# Mutating a nanobody against an Allomyces F5/8 type C domain

A phenylalanine on a β-strand, within reach of both hydrophobic and charged neighbours, marks this site on the F5/8 type C domain-containing protein of Allomyces macrogynus. The binder is a 116-residue nanobody. All structures and binding outcomes here come from computation, not experiment.

Target: MNRTQPLASPRVVFASSQDDRFPPANMLDGNPRTFWSSTGLYPQDLIIELDPPATPAKFVVHTAKVKALSVAACPAGALDTATGGGELDPFDTLVAIDLPENNAATAIPLKLSRAVSHVRVTLSEGYSDYCAVFSAVLE

Starting nanobody: QVQLQESGGGLVQAGGSLRLSCVASGRTRSIIYFVWFRQAPGKERKFVAAIFVTRTGYAESVKGRFTISRDNAKNTVHLQMNSLKPEDTAVYYCHSFSSRSAKYYWGKGTQVTVSS

Predicted starting complex, target first:
Amino acid sequence: MNRTQPLASPRVVFASSQDDRFPPANMLDGNPRTFWSSTGLYPQDLIIELDPPATPAKFVVHTAKVKALSVAACPAGALDTATGGGELDPFDTLVAIDLPENNAATAIPLKLSRAVSHVRVTLSEGYSDYCAVFSAVLE
Amino acid sequence: QVQLQESGGGLVQAGGSLRLSCVASGRTRSIIYFVWFRQAPGKERKFVAAIFVTRTGYAESVKGRFTISRDNAKNTVHLQMNSLKPEDTAVYYCHSFSSRSAKYYWGKGTQVTVSS
């Protein structure tokens, strides 16, 4: 691993809807022509795992038809200790923003005080019933 | 390193209910999400429901009728299926991904048949 590149090899480990034609992995492939598409109504959740855990400085997301989203993160180790109970949400909300209907990429600064193992993106409202995510990059 | 085993399928009349279970065994600590898929005869496998910790997601065709839940103490995921319709007839598969091993795990499936 390059020592100047501390970010993990991210993987999408959860999507609240999936379609084989537009799978969640398309958000991380670096191809602007591929996308994940929702197959149900809002809200939609996506969870990206960082292994090893990291402290990304920003989240850059390119969406279509998303009006509002939030970003939350799970500190390293919190999932291992919390999931035994099943009722606690180990994710801390970092930011919630509204997006204009321009289908452009948005850079969202993150303020993390410790390494996180997972980042959850909640797409809470949209300009239409369904949405797409072309890229979702943690830097 | 993870084994998934479904149960609870069977024959049921339209409008009835079934509860599917998927028991995970092996190194299950690294398994943090579960998905139910279904495959009707001659059709491709389709997403039904997913659970990650406390977050859930559903295919539109089952939302309001099906409920996914997890019993962490028993490493078991359930799919409560209410108001069943003939179009719900399929083999239901439990699925998970272990980020630690970078491997997908599938159960063998359990048949659900809904008669009209």
């Amino acid at each position: 691993m390059n020592r100047t590149q501390p970010l993990a090899s991210p993987r999408v480990v959860f999507a609240s809807s999936q379609d084989d034609r537009f799978p969640p992995a398309n958000m991380l492939d670096g191809n602007p022509r591929t996308f994940w598409s929702s197959t149900g109504l809002y809200p939609q959740d996506l969870i990206i795992e960082l292994d090893p855990p990291a402290t990304p400085a920003k989240f850059v997301v390119h969406t279509a038809k998303v009006k509002a989203l939030s970003v939350a993160a799970c500190p390293a180790g919190a999932l291992d200790t919390a999931t035994g109970g099943g009722e606690l949400d180990p994710f801390d909300t970092l930011v919630a923003i509204d997006l204009p209907e321009n289908n452009a990429a948005t850079a969202i600064p993150l303020k993390l005080s410790r390494a996180v193992s997972h980042v959850r993106v909640t797409l809470s409202e949209g300009y239409s019933d369904y949405c797409a995510v072309f890229s979702a990059v943690l830097e | 390193q993870v084994q998934l085993q479904e149960s609870g399928g069977g024959l049921v009349q339209a409008g009835g209910s079934l509860r599917l279970s998927c028991v995970a065994s092996g190194r299950t600590r690294s398994i943090i999400y579960f998905v139910w898929f279904r495959q009707a005869p001659g059709k491709e496998r389709k997403f039904v429901a997913a659970i990650f910790v406390t977050r859930t997601g559903y295919a539109e065709s089952v939302k309001g009728r099906f409920t996914i839940s997890r019993d962490n103490a028993k490493n078991t995921v359930h799919l409560q299926m209410n108001s069943l319709k003939p179009e719900d007839t399929a083999v239901y598969y439990c699925h998970s991904f272990s980020s630690r091993s970078a491997k997908y795990y599938w159960g063998k499936g359990t048949q659900v048949t809904v008669s009209s």

Numbering is sequential along each chain, not by an antibody scheme. That phenylalanine is target F14, and the nanobody's CDR2 initially covers it with A50, F52 and R55. Nearby, Y33 of CDR1 and F97 of CDR3 lie against target V13. Each round mutates the best design so far and is compared with it.

## Round 1: R55N and Y58F

These CDR2 mutations are predicted to diminish binding, and the model cannot place the variant reliably. R55 packs against target F14 and forms a salt bridge with D45, despite the nearby positive charge of R120. Neutral asparagine cannot supply that bridge, a plausible cost, although Y58, which grazes target S16, changes too.

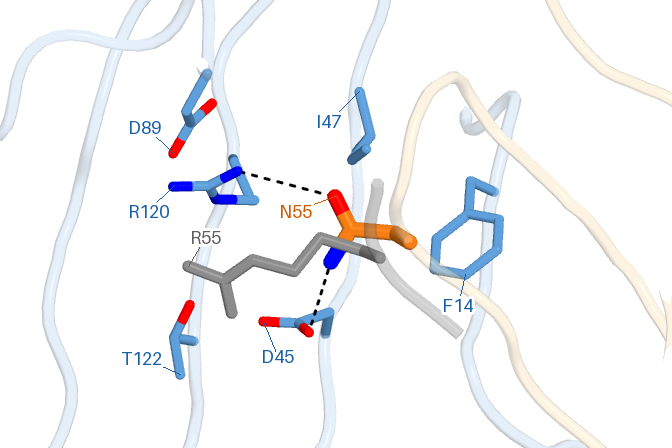
R55N near target F14, D45 and R120, with the old side chain gray, the new one orange and target residues blue. In every panel, a dashed line is a polar contact in that particular model; the description keeps to bonds found in a majority of the models.

## Round 2: A50Y and Y58N

Predicted binding diminishes with A50Y and Y58N, leaving no dependable pose. A50 sits directly against target F14, where a tyrosine may not fit, but removing the ring at 58 could also contribute.

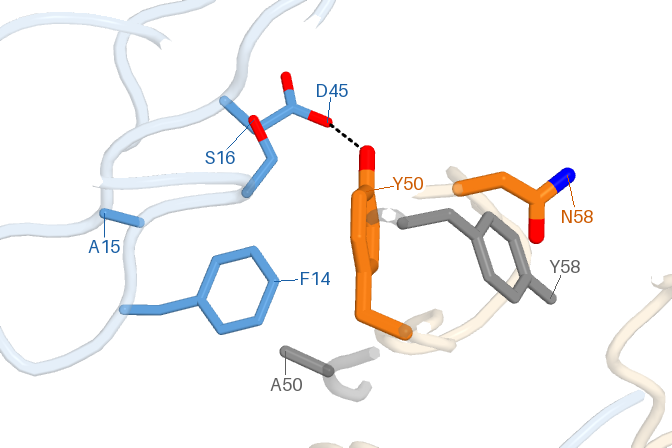
A50Y and Y58N beside target F14, A15, S16 and D45.

## Round 3: F52Y and R55L

F52Y with R55L is also predicted to diminish binding, and the complex becomes uncertain. F52 nestles among target F14, I47 and F91, hydrophobic surroundings that may not suit a hydroxyl. Meanwhile, leucine at 55 gives up the salt bridge to target D45.

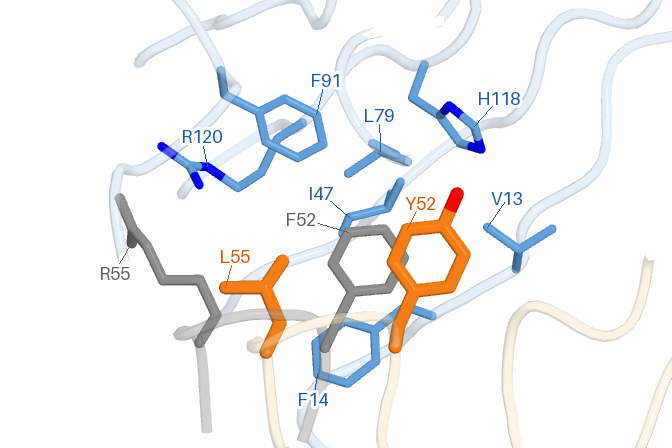
F52Y and R55L with target F14, I47, F91 and R120.

## Round 4: F52I and T54N

Combining F52I and T54N diminishes modelled binding, with no settled pose. Isoleucine keeps position 52 hydrophobic but trades a flat ring for a branched chain, while T54N alters a residue resting on target E87. Either could be responsible.

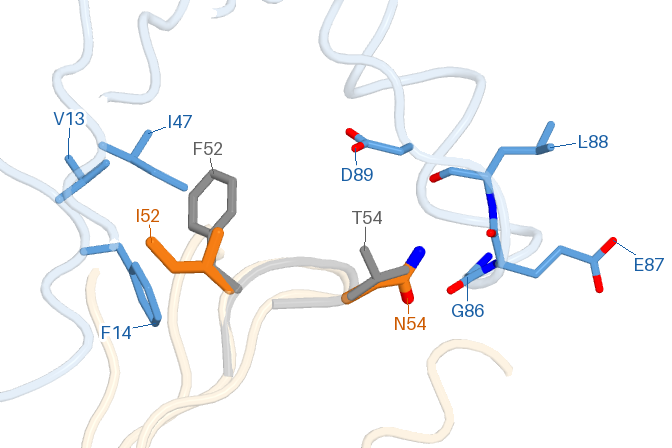
F52I and T54N overlaid on the earlier pose, near target F14, I47 and E87.

## Round 5: F52L

On its own, F52L is predicted to diminish binding and leaves the placement unreliable. Hydrophobicity alone seems insufficient here: the patch formed by target F14, I47 and F91 probably suits phenylalanine's size and shape.

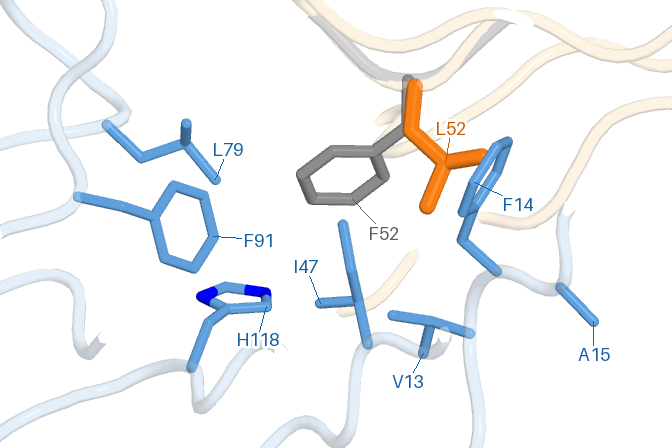
F52L overlaid on the earlier pose, among target F14, I47 and F91.

## Round 6: R29T and V35A

Predicted binding is essentially unchanged by R29T and V35A, so neither is kept. In CDR1, R29's hydrogen bond to the target D80 backbone gives way to a glancing contact with T83, while position 35 has no lasting contact either way. The pose shifts, and a new backbone hydrogen bond between binder E60 and target Q18 may offset losses such as Y33's packing on target V13.

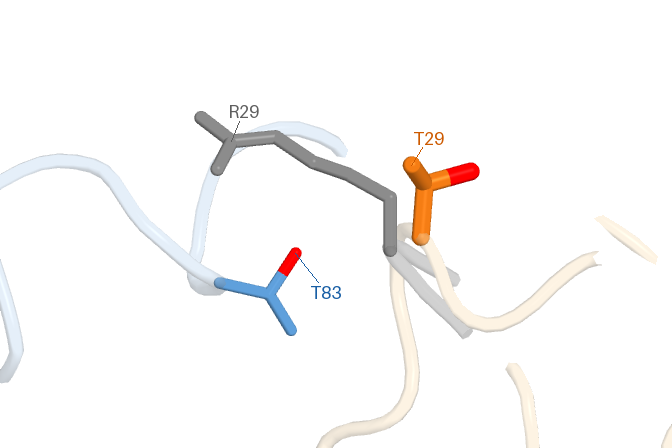
R29T near target T83, with the old binder overlaid on the new pose.

## Round 7: T56P

T56P is expected to diminish binding, and no trustworthy pose emerges. T56 only brushes target F14 and S16, so lost contacts explain little. Proline may instead distort the CDR2 backbone.

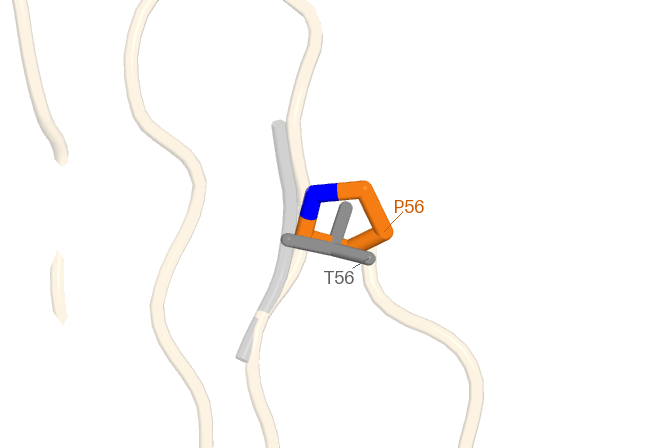
T56P overlaid on the earlier pose, with no target residue near enough to draw.

## Round 8: G57Y and F97Y

G57Y and F97Y are predicted to boost binding, giving a new best design so far. Where glycine scarcely reached the target, Y57 packs against F14, S16 and D45 and hydrogen-bonds to D45. Y97 keeps the old ring's contact with target V13 and adds hydrogen bonds to R11 and E49.

Both sites offer a packing surface beside polar partners, which should suit tyrosine, though the credit cannot be divided. Binder Y33 also gains a hydrogen bond to the target V13 backbone, while binder F52 leaves F14.

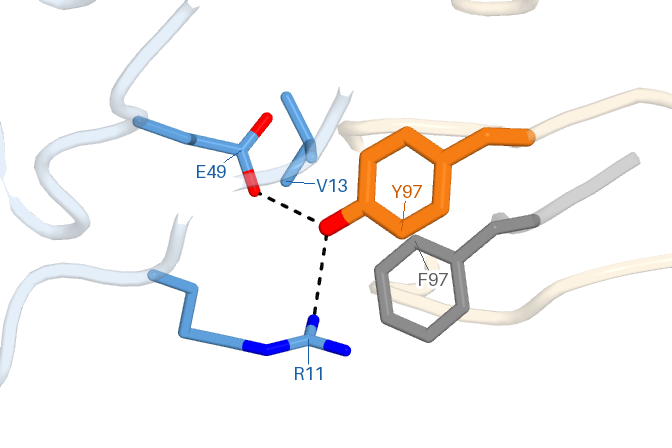
F97Y beside target R11, V13 and E49.

## Round 9: V53S

The CDR2 mutation V53S sharply diminishes predicted binding, leaving no reliable pose. V53 only lightly touches target L79, A82, L88 and P90, but these are nonpolar, so a small polar serine is probably a poor match.

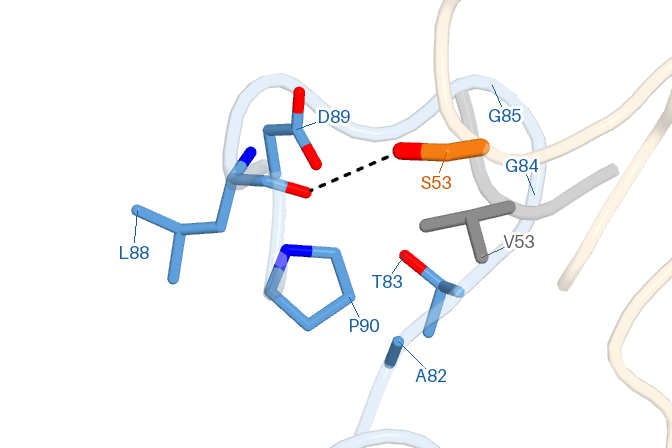
V53S near target A82, L88 and P90.

## Round 10: T54L and Y97K

T54L plus Y97K is predicted to diminish binding greatly, and the placement becomes doubtful. Lysine removes the ring on target V13 and the hydroxyl serving R11 and E49, and brings positive charge near R11. Leucine may also crowd target G86, where T54 rests.

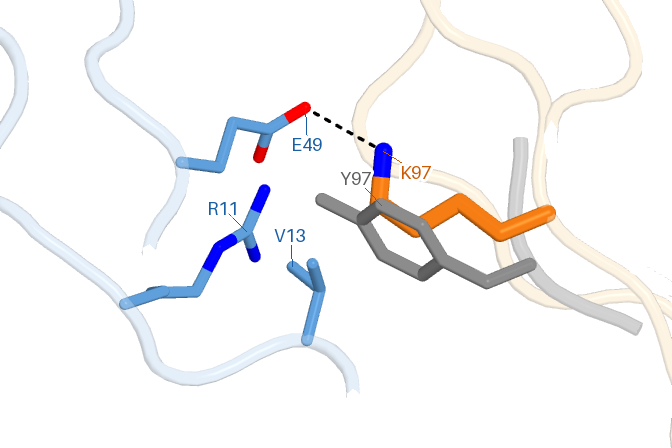
Y97K with target R11, V13 and E49.

## Round 11: Y57R and Y97H

With Y57R and Y97H, modelled binding diminishes steeply and no convincing pose remains. Arginine might pair with target D45 but lacks Y57's ring against F14, and histidine may be too short for Y97's hydrogen bonds. Their effects cannot be separated.

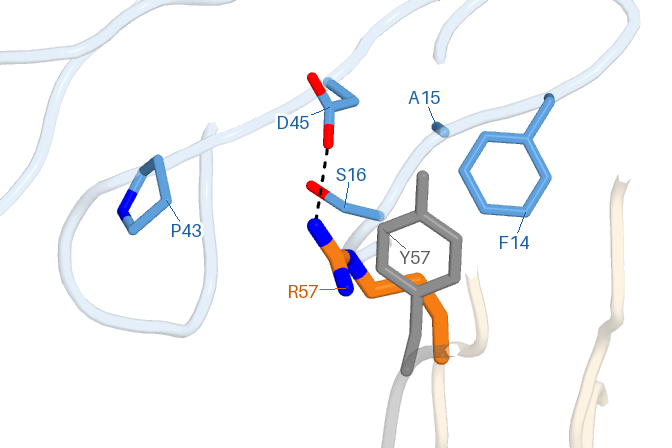
Y57R near target F14, S16 and D45.

## Round 12: S30G

S30G is predicted to boost binding and is carried forward. Serine and glycine both just skim target D80, so the contacts do not explain the gain. Glycine may let CDR1 adopt a more comfortable backbone shape.

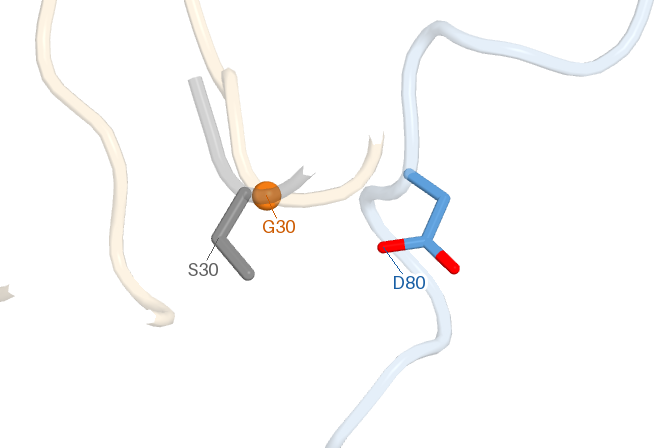
S30G beside target D80.

## Round 13: R29N and I31L

R29N and I31L leave predicted binding about level and are not retained. Position 29 only grazes target D80 before and after, and position 31 makes no persistent contact, so these CDR1 side chains appear peripheral.

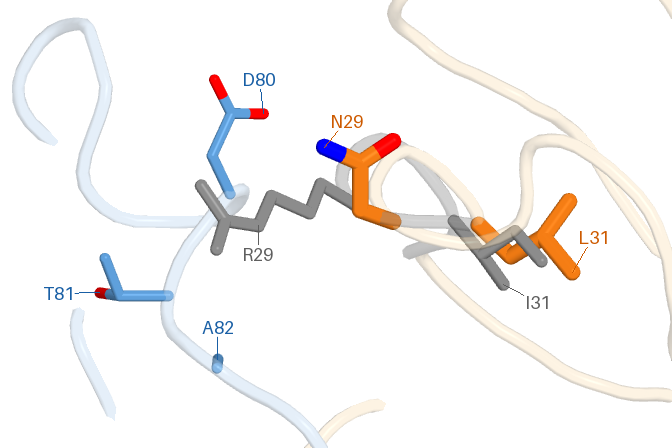
R29N and I31L near target D80, T81 and A82.

## Round 14: V53D

V53D is predicted to diminish binding severely. Valine now packs on target P90, whereas aspartate loses that contact and barely reaches G85 and G86 in a shifted pose. A carboxylate probably suits neither the nonpolar surface nor the nearby target acids E87 and D89.

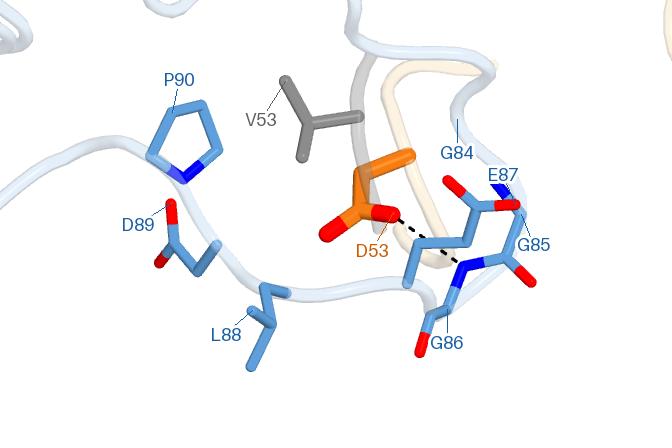
V53D along the target loop from G84 to P90.

## Round 15: Y57E

Y57E alone greatly diminishes computed binding, with no secure pose. Glutamate removes the ring lying on target F14 and S16 and puts negative charge near D45, tyrosine's hydrogen-bond partner. Lost packing and repulsion probably both matter.

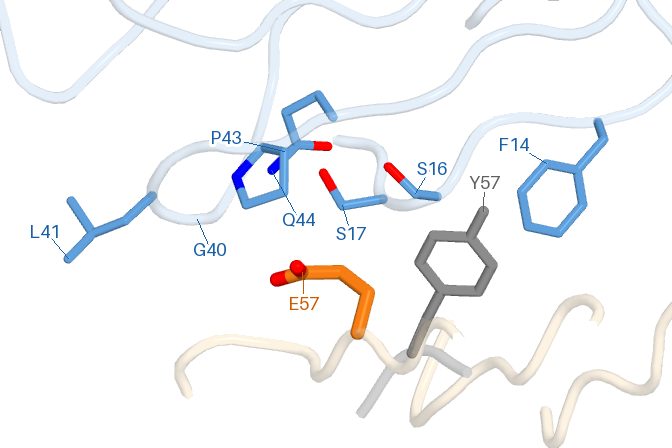
Y57E near target F14, S16 and P43.

## Round 16: V53F and A102S

Together, V53F and A102S are predicted to boost binding, and both are kept. F53 extends valine's contact with target P90 to L79, E87, L88 and D89, apparently filling that surface better. In CDR3, where A102 merely brushed target R11, S102 hydrogen-bonds to it through the backbone and also bonds to E49. Either mutation may drive the gain.

As the pose shifts, binder G30 forms a backbone hydrogen bond with target A82, and binder Y97 switches a hydrogen bond from target R11 to H118.

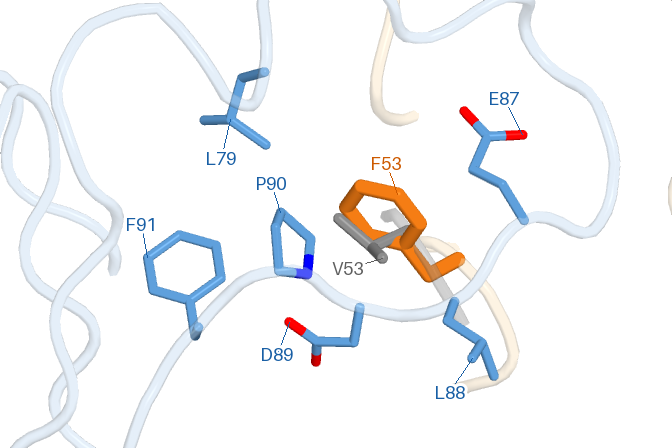
V53F against target L79 and residues E87 to F91.

## Round 17: Y33I and F53I

The model predicts that Y33I and F53I diminish binding. I33 still packs on target V13 and F14 but loses tyrosine's hydrogen bond to the V13 backbone, while I53 retains only target L79. The pose moves and binder G30 loses its bond to target A82. Isoleucine seems an incomplete substitute at one or both positions.

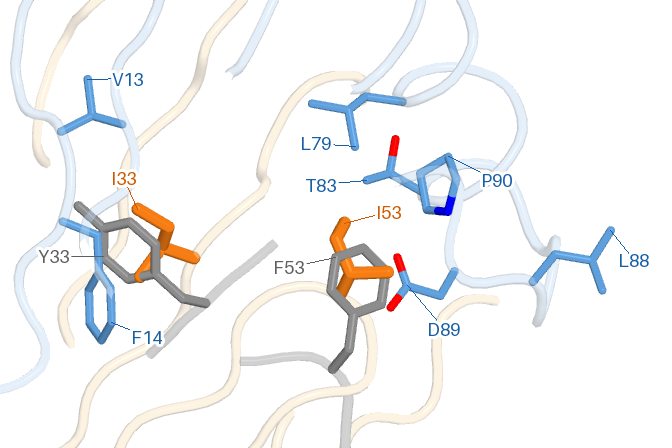
Y33I and F53I with target V13, F14, L79 and P90.

## Round 18: I32N and Y57T

Predicted binding diminishes heavily with I32N and Y57T, and the pose is uncertain. In CDR1, I32N puts a polar amide where isoleucine packs on target L79. Threonine at 57 is probably too short to span target F14, S16 and D45. Both losses may contribute.

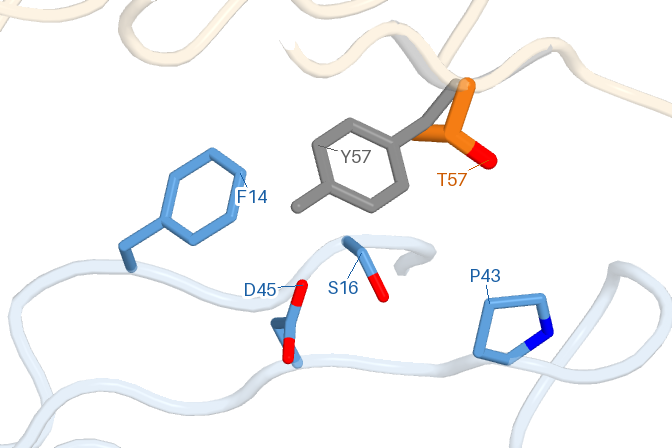
Y57T overlaid on the earlier pose, near target F14, S16 and D45.

## What this target wants

The best design overall comes from round 16 and carries S30G, V53F, G57Y, F97Y and A102S. It has a confidently modelled interface and is predicted to bind far better than the starting nanobody.

Final nanobody: QVQLQESGGGLVQAGGSLRLSCVASGRTRGIIYFVWFRQAPGKERKFVAAIFFTRTYYAESVKGRFTISRDNAKNTVHLQMNSLKPEDTAVYYCHSYSSRSSKYYWGKGTQVTVSS

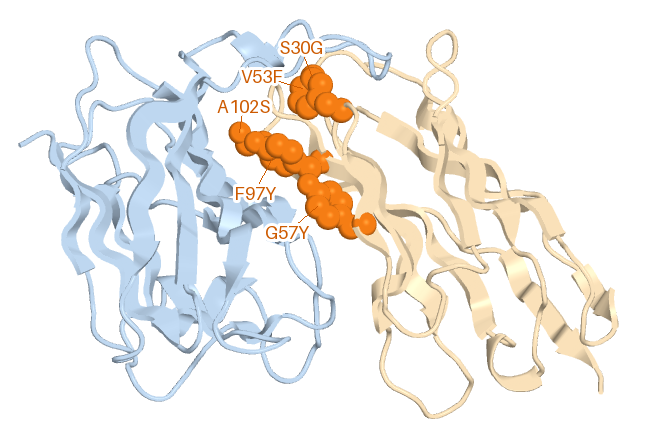
The final complex, with the target pale blue, the binder pale orange and mutated side chains as orange spheres.

The predictions favor aromatic side chains matched to their surroundings. Phenylalanine suits binder position 52, against target I47 and F91, and position 53, against L79 and the E87–P90 loop. Tyrosine suits places where packing and hydrogen bonding meet: 33 at target V13 and F14, 57 at F14 and D45, and 97 at V13, E49 and H118.

Around those rings, the predictions favor glycine at 30 and, less certainly because they change only in pairs, hydrophobic I32 on target L79, small A50 on F14, R55 paired with D45, and S102 bonded to R11 and E49. They argue against leucine at 52, serine or aspartate at 53, proline at 56 and glutamate at 57.